Interviewer: The target is an immunoglobulin-like domain-containing protein from Enterococcus: MLEAYGAVLPNEYTIGESYITGKYIGGVAKARIAINGTPQALGGTFDSGLFKYYVGANKIKIDDQVTMTAYDINNRVLESNKSIVVRNNKVGEIDG

The starting antibody Fv is: VH: QVQLQQSGPGLVKPSQTLSLTCAISGDSITSTGALWNWIRQSPSRGLEWLGRIDLGENPINDYALSVKSRITINPDTSKNQFSLQLNSVTPEDTAVYYCARQNTSKKASIDIWGQGTLVTVSS VL: DIQMTQSPSSLSASVGDRVTITCRASQTIKKVLAWYQQKPGKAPKLLIYAASKLHSGVPSRFSGSGSGTDFTLTISSLQPEDFATYYCQQNAGMPTFGQGTKVEIK

Backbone model:
Amino acid sequence: MLEAYGAVLPNEYTIGESYITGKYIGGVAKARIAINGTPQALGGTFDSGLFKYYVGANKIKIDDQVTMTAYDINNRVLESNKSIVVRNNKVGEIDG
Amino acid sequence: QVQLQQSGPGLVKPSQTLSLTCAISGDSITSTGALWNWIRQSPSRGLEWLGRIDLGENPINDYALSVKSRITINPDTSKNQFSLQLNSVTPEDTAVYYCARQNTSKKASIDIWGQGTLVTVSS
Amino acid sequence: DIQMTQSPSSLSASVGDRVTITCRASQTIKKVLAWYQQKPGKAPKLLIYAASKLHSGVPSRFSGSGSGTDFTLTISSLQPEDFATYYCQQNAGMPTFGQGTKVEIK
């Protein structure tokens, strides 16, 4: 029995960015984040080992728990609960 | 008042398919604030989340990695019900199975549980 | 996946005792944690969500605290109806549960 493989390697997300970005391996075709446990839209663009997942500039807040789940083209889960590190722009200067 | 009522056989032979149904009253299966889950409990594994359906704005089935090759959860919106099918069962699948509502307004906590169905996998 | 480890696995206590149960996540879940109570032969019931918020109808002797990886459920004065098994659950994504803590009468 063949079992599909795939994983995402997200970059840290900076507050105000429109996309979560990163690398991926294997058969990842789609992703979905959960913000404080609430699942968001299934989507993302996966090409040549790099991905972008749209979130919009104002959806994620600094204190949110954000996780990503990776899916193959048939919507089967390849990796779950991948934590996304959320950061502000600069250390030592607190901007909202 | 929201209630979840489970039905289905309590005995399944190895290699066969486990099938259960969860009927929803007091809420709609298509409610945008709810995710509909199956969870099981056994002495050896404790509480184990199996999967869920979300029929809101972004429909998708999420399945636990441990069972993803064997599990299907289907809605029946006309009956306000959802089902669990777990293929190719072994005695390790013996457990009490629960359907459950995950409430997005409570940080996706599970606020309503079905009554539980003991399913024994034995020859 | 995110593993949840509860401590202790069981404890014995008397009516009126202060009981503390802990739960540790294998990675940060910030405050996205729930506590459940389960009595024999019954389904679990939600007690606490978002680490510290009481679910509707839960007595105020129950409280939750913590953030990140370390969480605590406290029963300030144990009542006869509180003898049960307690579970934590992360729900920051695809849910996982702790192994449970059984609270028994001494």
């Amino acid at each position: 029995m063949l079992e599909a493989y795939g994983a995402v390697l997200p970059n840290e997300y900076t507050i105000g960015e429109s996309y979560i970005t990163g690398k991926y391996i294997g058969g990842v075709a789609k992703a979905r984040i959960a913000i404080n446990g609430t699942p968001q839209a299934l989507g993302g663009t996966f090409d040549s080992g790099l991905f972008k997942y749209y979130v919009g500039a104002n959806k994620i807040k600094i204190d949110d728990q954000v996780t990503m789940t990776a899916y193959d083209i048939n919507n089967r889960v390849l990796e779950s609960n991948k934590s996304i590190v959320v950061r502000n722009n600069k250390v030592g200067e607190i901007d909202g | 008042q929201v209630q979840l009522q489970q039905s289905g056989p309590g005995l399944v032979k190895p290699s066969q398919t486990l099938s259960l149904t969860c009927a929803i009253s007091g809420d709609s299966i298509t409610s945008t604030g709810a995710l509909w889950n199956w969870i099981r409990q056994s002495p050896s594994r404790g509480l184990e989340w199996l999967g869920r359906i979300d029929l809101g704005e972004n429909p998708i089935n999420d399945y636990a990695l441990s069972v993803k090759s064997r599990i299907t959860i289907n809605p029946d919106t006309s009956k306000n019900q959802f089902s669990l099918q777990l293929n190719s069962v072994t005695p390790e699948d013996t457990a009490v199975y629960y359907c459950a509502r995950q409430n997005t307004s409570k940080k996706a906590s599970i606020d309503i549980w079905g009554q539980g169905t003991l399913v024994t996998v034995s020859s | 996946d995110i593993q949840m480890t509860q401590s202790p696995s069981s404890l014995s206590a008397s009516v009126g005792d202060r009981v503390t149960i802990t739960c540790r996540a294998s990675q940060t879940i910030k405050k996205v944690l729930a506590w459940y109570q389960q009595k024999p032969g019954k389904a679990p019931k939600l007690l606490i969500y978002a680490a510290s918020k009481l679910h509707s109808g839960v007595p105020s002797r129950f409280s939750g605290s913590g953030s990140g990886t370390d969480f605590t459920l406290t029963i300030s004065s144990l009542q006869p109806e509180d003898f049960a098994t307690y579970y934590c659950q992360q729900n920051a994504g695809m849910p996982t549960f702790g192994q449970g803590t059984k609270v028994e009468i001494k």

Where do they meet?

Designer: VH covers target R32 and the N36 to A41 loop, while VL reaches D64, Q65 and strand residues including T67, S80 and N81. Numbering is sequential along each chain, and residues without a VH or VL label are the target's. The structures and binding outcomes are all predictions, with no measurements behind them.

Interviewer: What happens with VH T104Y and VL M94S?

Designer: VH T104 rests on T38; VL M94 contacts T69, V77 and S80, its backbone hydrogen-bonding to N81. Predicted affinity is much lower. No reliable pose emerges, though tyrosine might crowd the loop and serine might sacrifice packing.

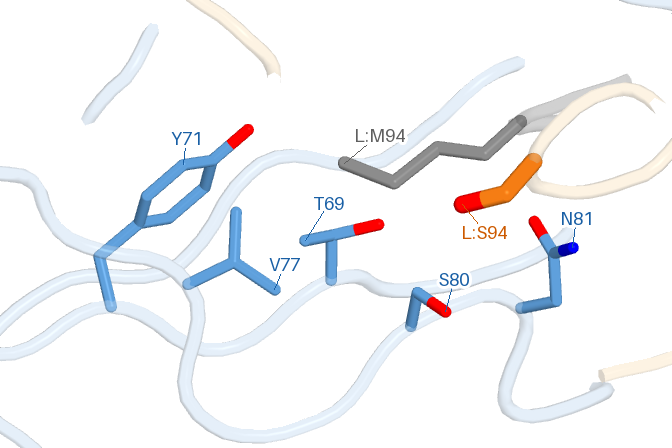
VL M94S overlaid on the starting pose near T69, V77 and S80, with the old side chain gray, the new orange and target residues blue. These views use one predicted model apiece and draw its polar contacts as dashes; only those that persist from model to model count as bonds in the text.

Interviewer: And VH A108T with VL Q27N?

Designer: The alanine sits against G37, and the glutamine hydrogen-bonds to N81's backbone. This mutant ranks higher and becomes the template, the design that further replacements build on. VH T108 keeps G37, VL N27 only grazes S83, and the salt bridge from VH D54 to R32 disappears. These contacts don't explain the gain.

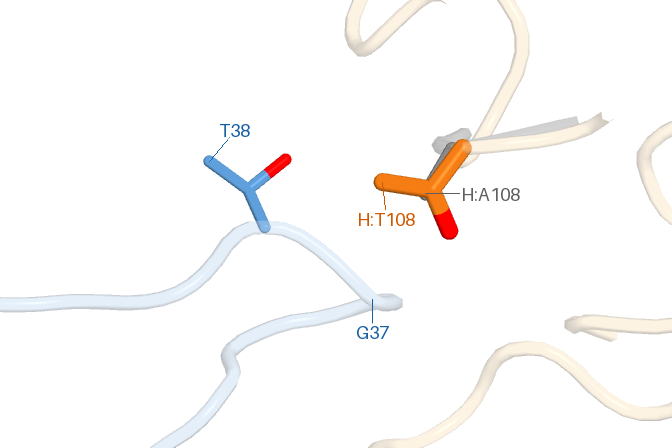
VH A108T beside G37 and T38.

Interviewer: What about VL I29L alone?

Designer: The isoleucine just brushes Q65. The replacement is computed to be favorable and is kept. Leucine makes equally little contact, but VL K30 gains a backbone hydrogen bond to Q65, suggesting a better-seated loop.

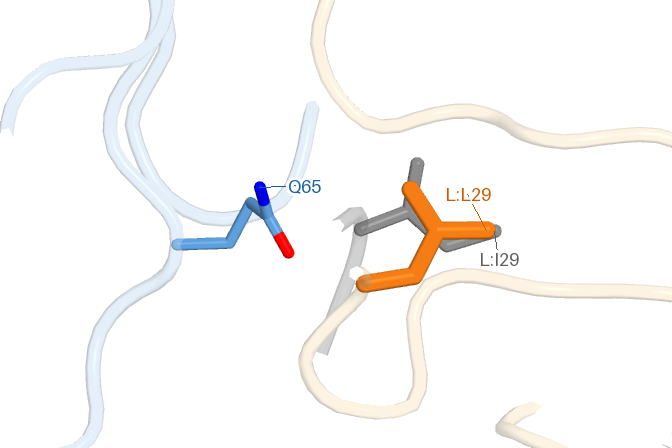
VL I29L near Q65.

Interviewer: Suppose VL L29I reverses that, alongside VH I60N?

Designer: VL L29 skims Q65, and VH I60 lies against R32 and P39. This is a far poorer predicted binder, with no dependable pose. The reversal probably costs something, and asparagine may pack less well.

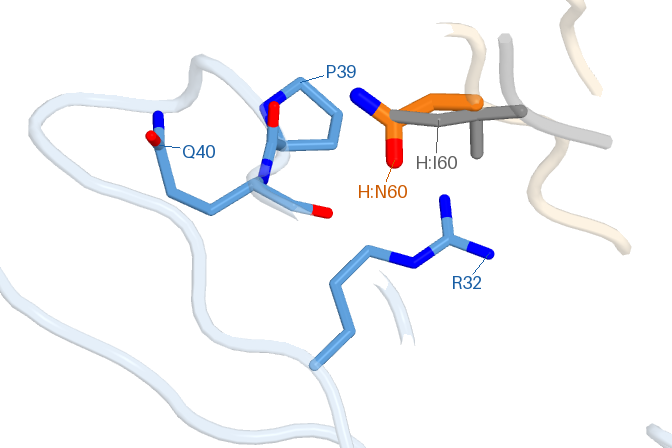
VH I60N overlaid on the template's pose near R32 and P39.

Interviewer: How does VH I60H fare?

Designer: It replaces the same packing against R32 and P39, and predicted affinity is about unchanged, so the template stays. Histidine keeps both contacts; its ring apparently substitutes adequately.

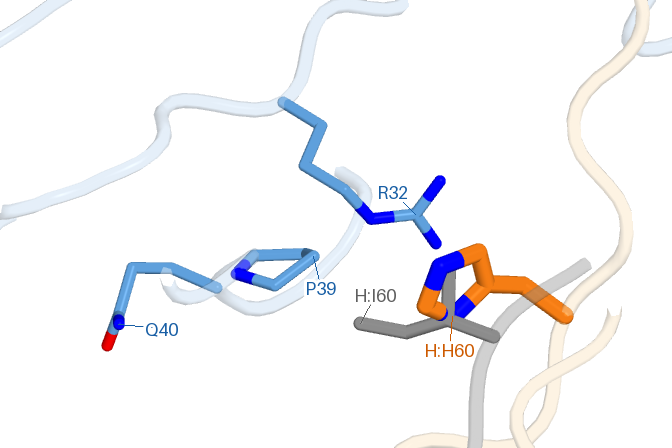
VH I60H beside R32, P39 and Q40.

Interviewer: And VH N58I, VH I60S and VL T28S together?

Designer: VH N58 grazes P39 and A41, VH I60 covers R32 and P39, and VL T28's backbone bonds to Q65. The modelled interaction gets weaker. That backbone bond survives and VH I58 brushes A41, while VH S60 trades packing for a hydrogen bond to R32, possibly a poor exchange.

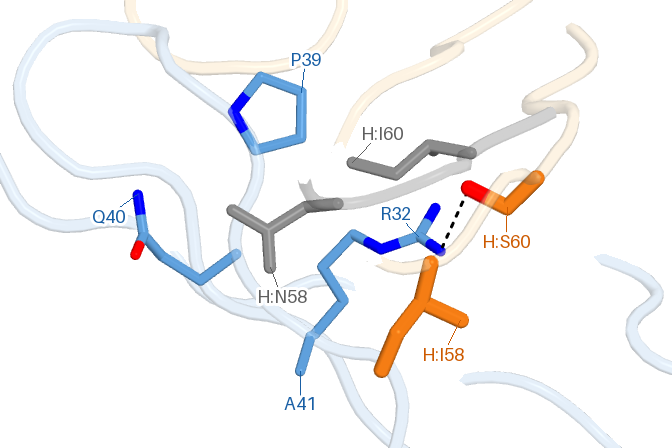
VH I60S and VH N58I near R32, P39 and A41.

Interviewer: What do VL L29A and VL A92T do?

Designer: VL L29 lightly touches Q65; VL A92 sits against it and bonds to T67 through its backbone. The mutant ranks far lower and cannot be placed confidently. Shrinking the leucine may unsettle its loop, or branched threonine may not fit.

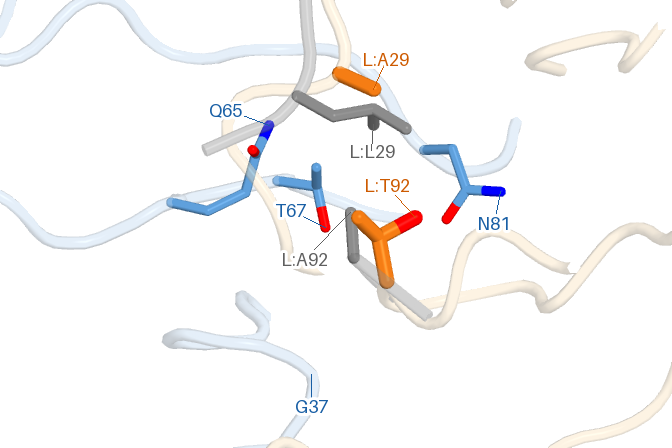
VL A92T and VL L29A overlaid on the template's pose near Q65 and T67.

Interviewer: How about VL N91S with VL M94W?

Designer: The asparagine skims N36 and G37, while the methionine spans T69, V77 and S80, with its backbone bond to N81. Predicted affinity is higher, and both are kept. VL S91 remains marginal, VL W94 lies against S80 and N81, and VH K107 picks up N36. The broad ring may suit this strand surface, but neither replacement is isolated.

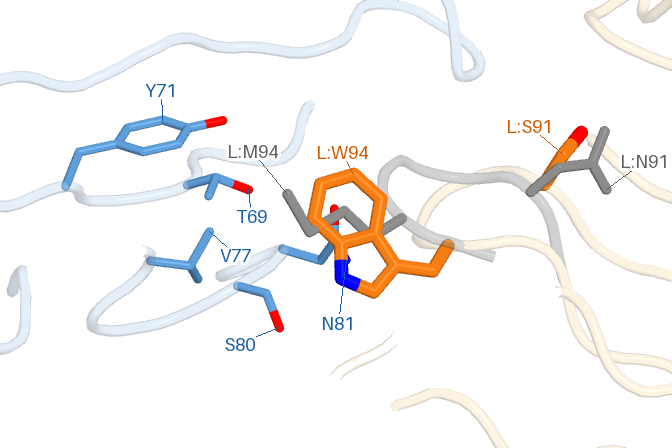
VL M94W and VL N91S with T69, V77, S80 and N81.

Interviewer: And VH N58F, VL V32L and VL A92L?

Designer: VH N58 now grazes R32, VL V32 contacts N36, and VL A92 contacts Q65. The combination is computed to be strongly unfavorable. Phenylalanine finds no steady partner. VL L32 adds Q65 and VL L92 adds T67, but VL K30 loses its bonds to the I62 and D64 backbones. The extra bulk may displace its neighbors.

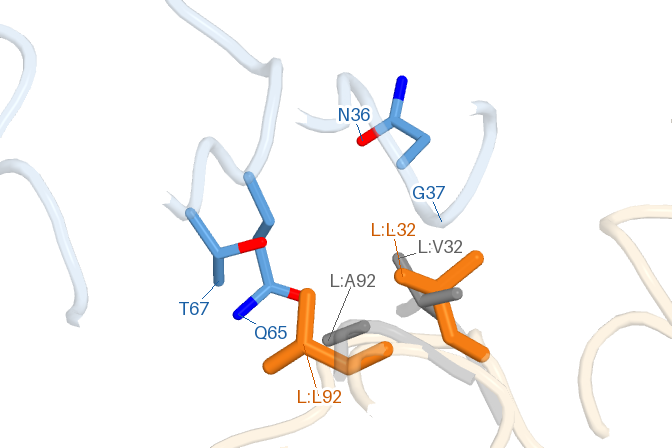
VL A92L and VL V32L near N36, Q65 and T67.

Interviewer: What comes of VH D54S, VH I60H and VL K30H?

Designer: VH D54 has no stable contact, and VH I60 now only brushes R32 and Y71. VL K30 bonds to the I62 and D64 backbones and holds Q65. This is a better predicted binder and the new template. VH S54 stays unengaged, while VH H60 restores packing on R32 and P39. VL H30 loses the I62 bond but keeps the rest and also lies against D64. Rings that can both pack and hydrogen-bond may suit these polar patches, though the credit can't be divided.

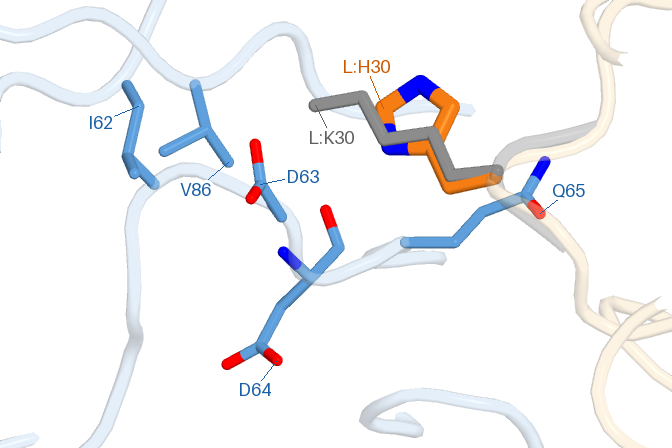
VL K30H beside I62, D64 and Q65.

Interviewer: What about VH T108Q and VL L29F?

Designer: The threonine now hydrogen-bonds to N36's backbone and nestles against G37 and T38; the leucine grazes Q65. The modelled interaction gets much weaker. There is no trustworthy pose, but either larger side chain could cause crowding.

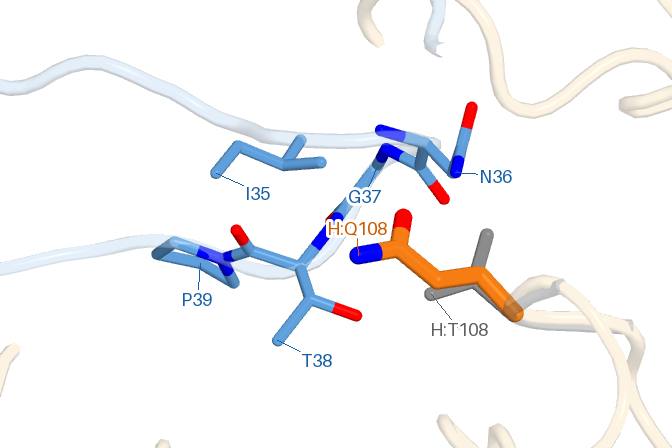
VH T108Q overlaid on the template's pose near N36, G37 and T38.

Interviewer: And VH T108S with VL S91L?

Designer: VH T108 holds N36 through T38, while VL S91 hardly reaches N36 and G37. The pair ranks far lower. VH S108 hydrogen-bonds to all three loop residues and VL L91 stays marginal, so the contacts offer little explanation beyond lost T38 packing.

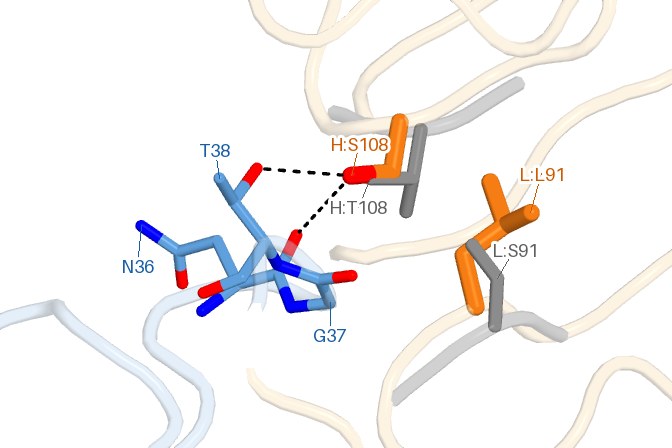
VH T108S and VL S91L near N36, G37 and T38.

Interviewer: How do VH T108H, VL T28L and VL V32N fare?

Designer: The originals contact the N36 loop, Q65 and N36 itself, respectively. Predicted affinity is far lower, and the pose is uncertain. Histidine may be too large there, or asparagine a poor substitute for valine's nonpolar surface.

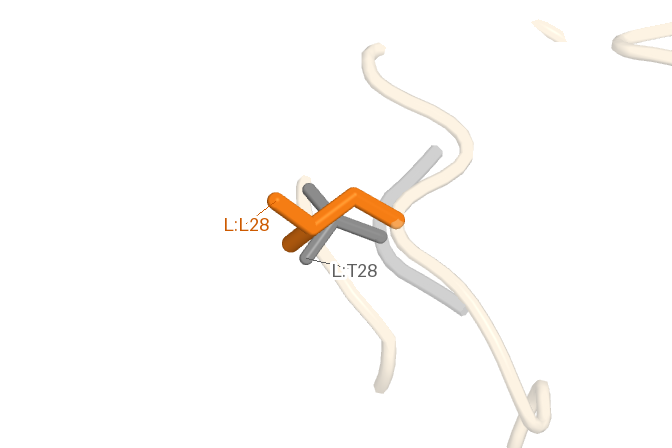
VL T28L overlaid on the template's pose, with no target residue close enough to draw.

Interviewer: What does VH R52I do by itself?

Designer: The arginine only skims G37 and P39. Replacing it gives a much poorer predicted binder with no reliable pose. Such faint contacts don't explain that; perhaps arginine supports the antibody's own loops.

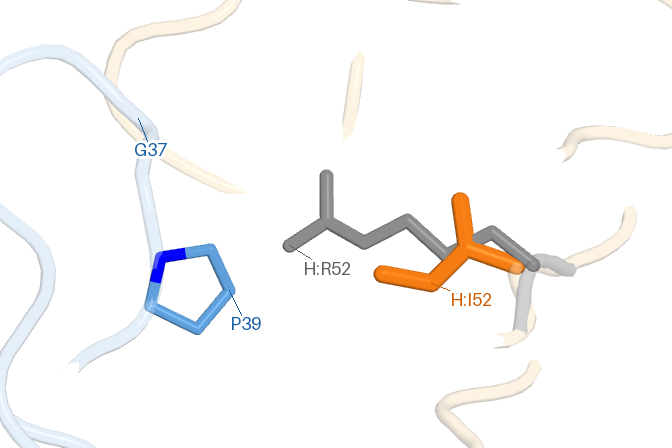
VH R52I overlaid on the template's pose near G37 and P39.

Interviewer: And VH T108Q paired with VL H30S?

Designer: The threonine engages N36 through T38, and the histidine D64 and Q65. This is computed to be very unfavorable. VH Q108 keeps G37 but bonds to T38 instead of N36; VL S30 keeps Q65 but exchanges D64 for a bond to D63's backbone. Both lose packing, which the new bonds may not repay.

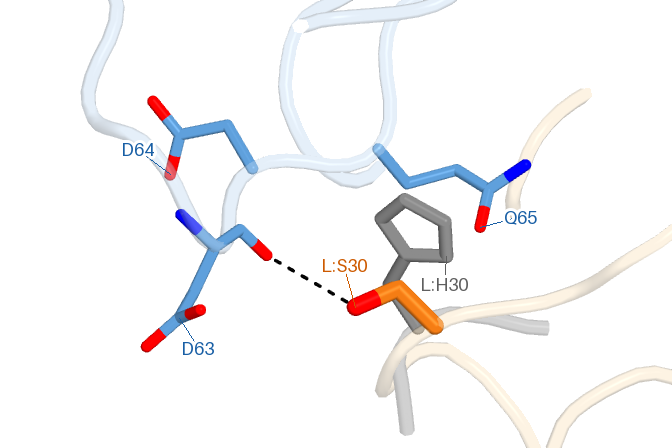
VL H30S beside D63, D64 and Q65.

Interviewer: What about VH T108S with VL V32I?

Designer: VH T108 has the same loop contacts, and VL V32 leans on N36. The mutant ranks lower. Isoleucine keeps N36, while serine again adds hydrogen bonds but loses T38 packing. Threonine's methyl group may matter, although isoleucine's bulk could also be responsible.

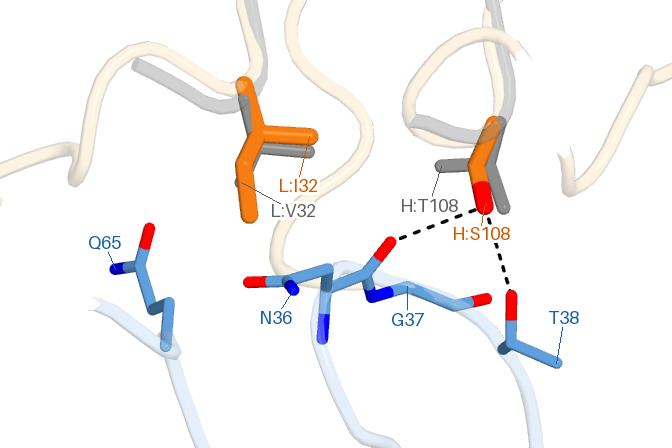
VH T108S and VL V32I near N36, G37, T38 and Q65.

Interviewer: Which design ranks highest overall?

Designer: The template carrying VH D54S, I60H and A108T, with VL Q27N, I29L, K30H, N91S and M94W. Its predicted affinity is far higher than the start's, and its interface is confidently modelled: VH: QVQLQQSGPGLVKPSQTLSLTCAISGDSITSTGALWNWIRQSPSRGLEWLGRISLGENPHNDYALSVKSRITINPDTSKNQFSLQLNSVTPEDTAVYYCARQNTSKKTSIDIWGQGTLVTVSS VL: DIQMTQSPSSLSASVGDRVTITCRASNTLHKVLAWYQQKPGKAPKLLIYAASKLHSGVPSRFSGSGSGTDFTLTISSLQPEDFATYYCQQSAGWPTFGQGTKVEIK

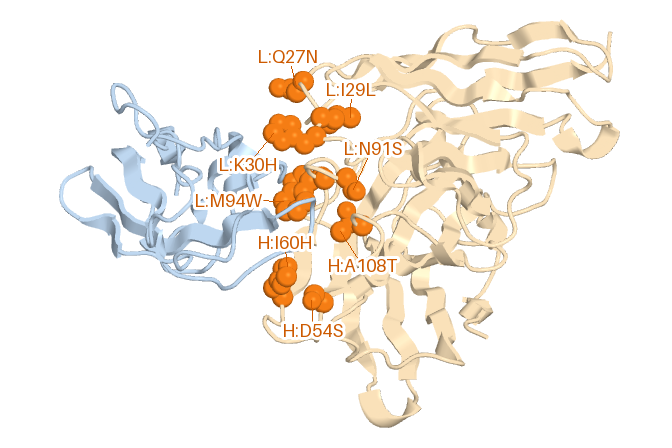
The final complex, with the target pale blue, the binder pale orange and changed side chains as orange spheres.

Interviewer: So what does this target want from a binder?

Designer: The predictions favor a compact hydrogen-bonding side chain, VH T108, against the N36 to T38 loop, supported by VH T104 and VH K107. They favor rings at VL H30, against D64 and Q65, and VL W94, against S80 and N81. At VH 60, isoleucine or histidine covers R32 and P39. VL L29 and VH R52 are worth keeping despite scant contact, and single replacements support both.

The predictions discourage enlarging VL V32 or VL A92, replacing VH T108, and trading packing for extra hydrogen bonds. Those warnings rest on combined replacements, so each position's share remains uncertain.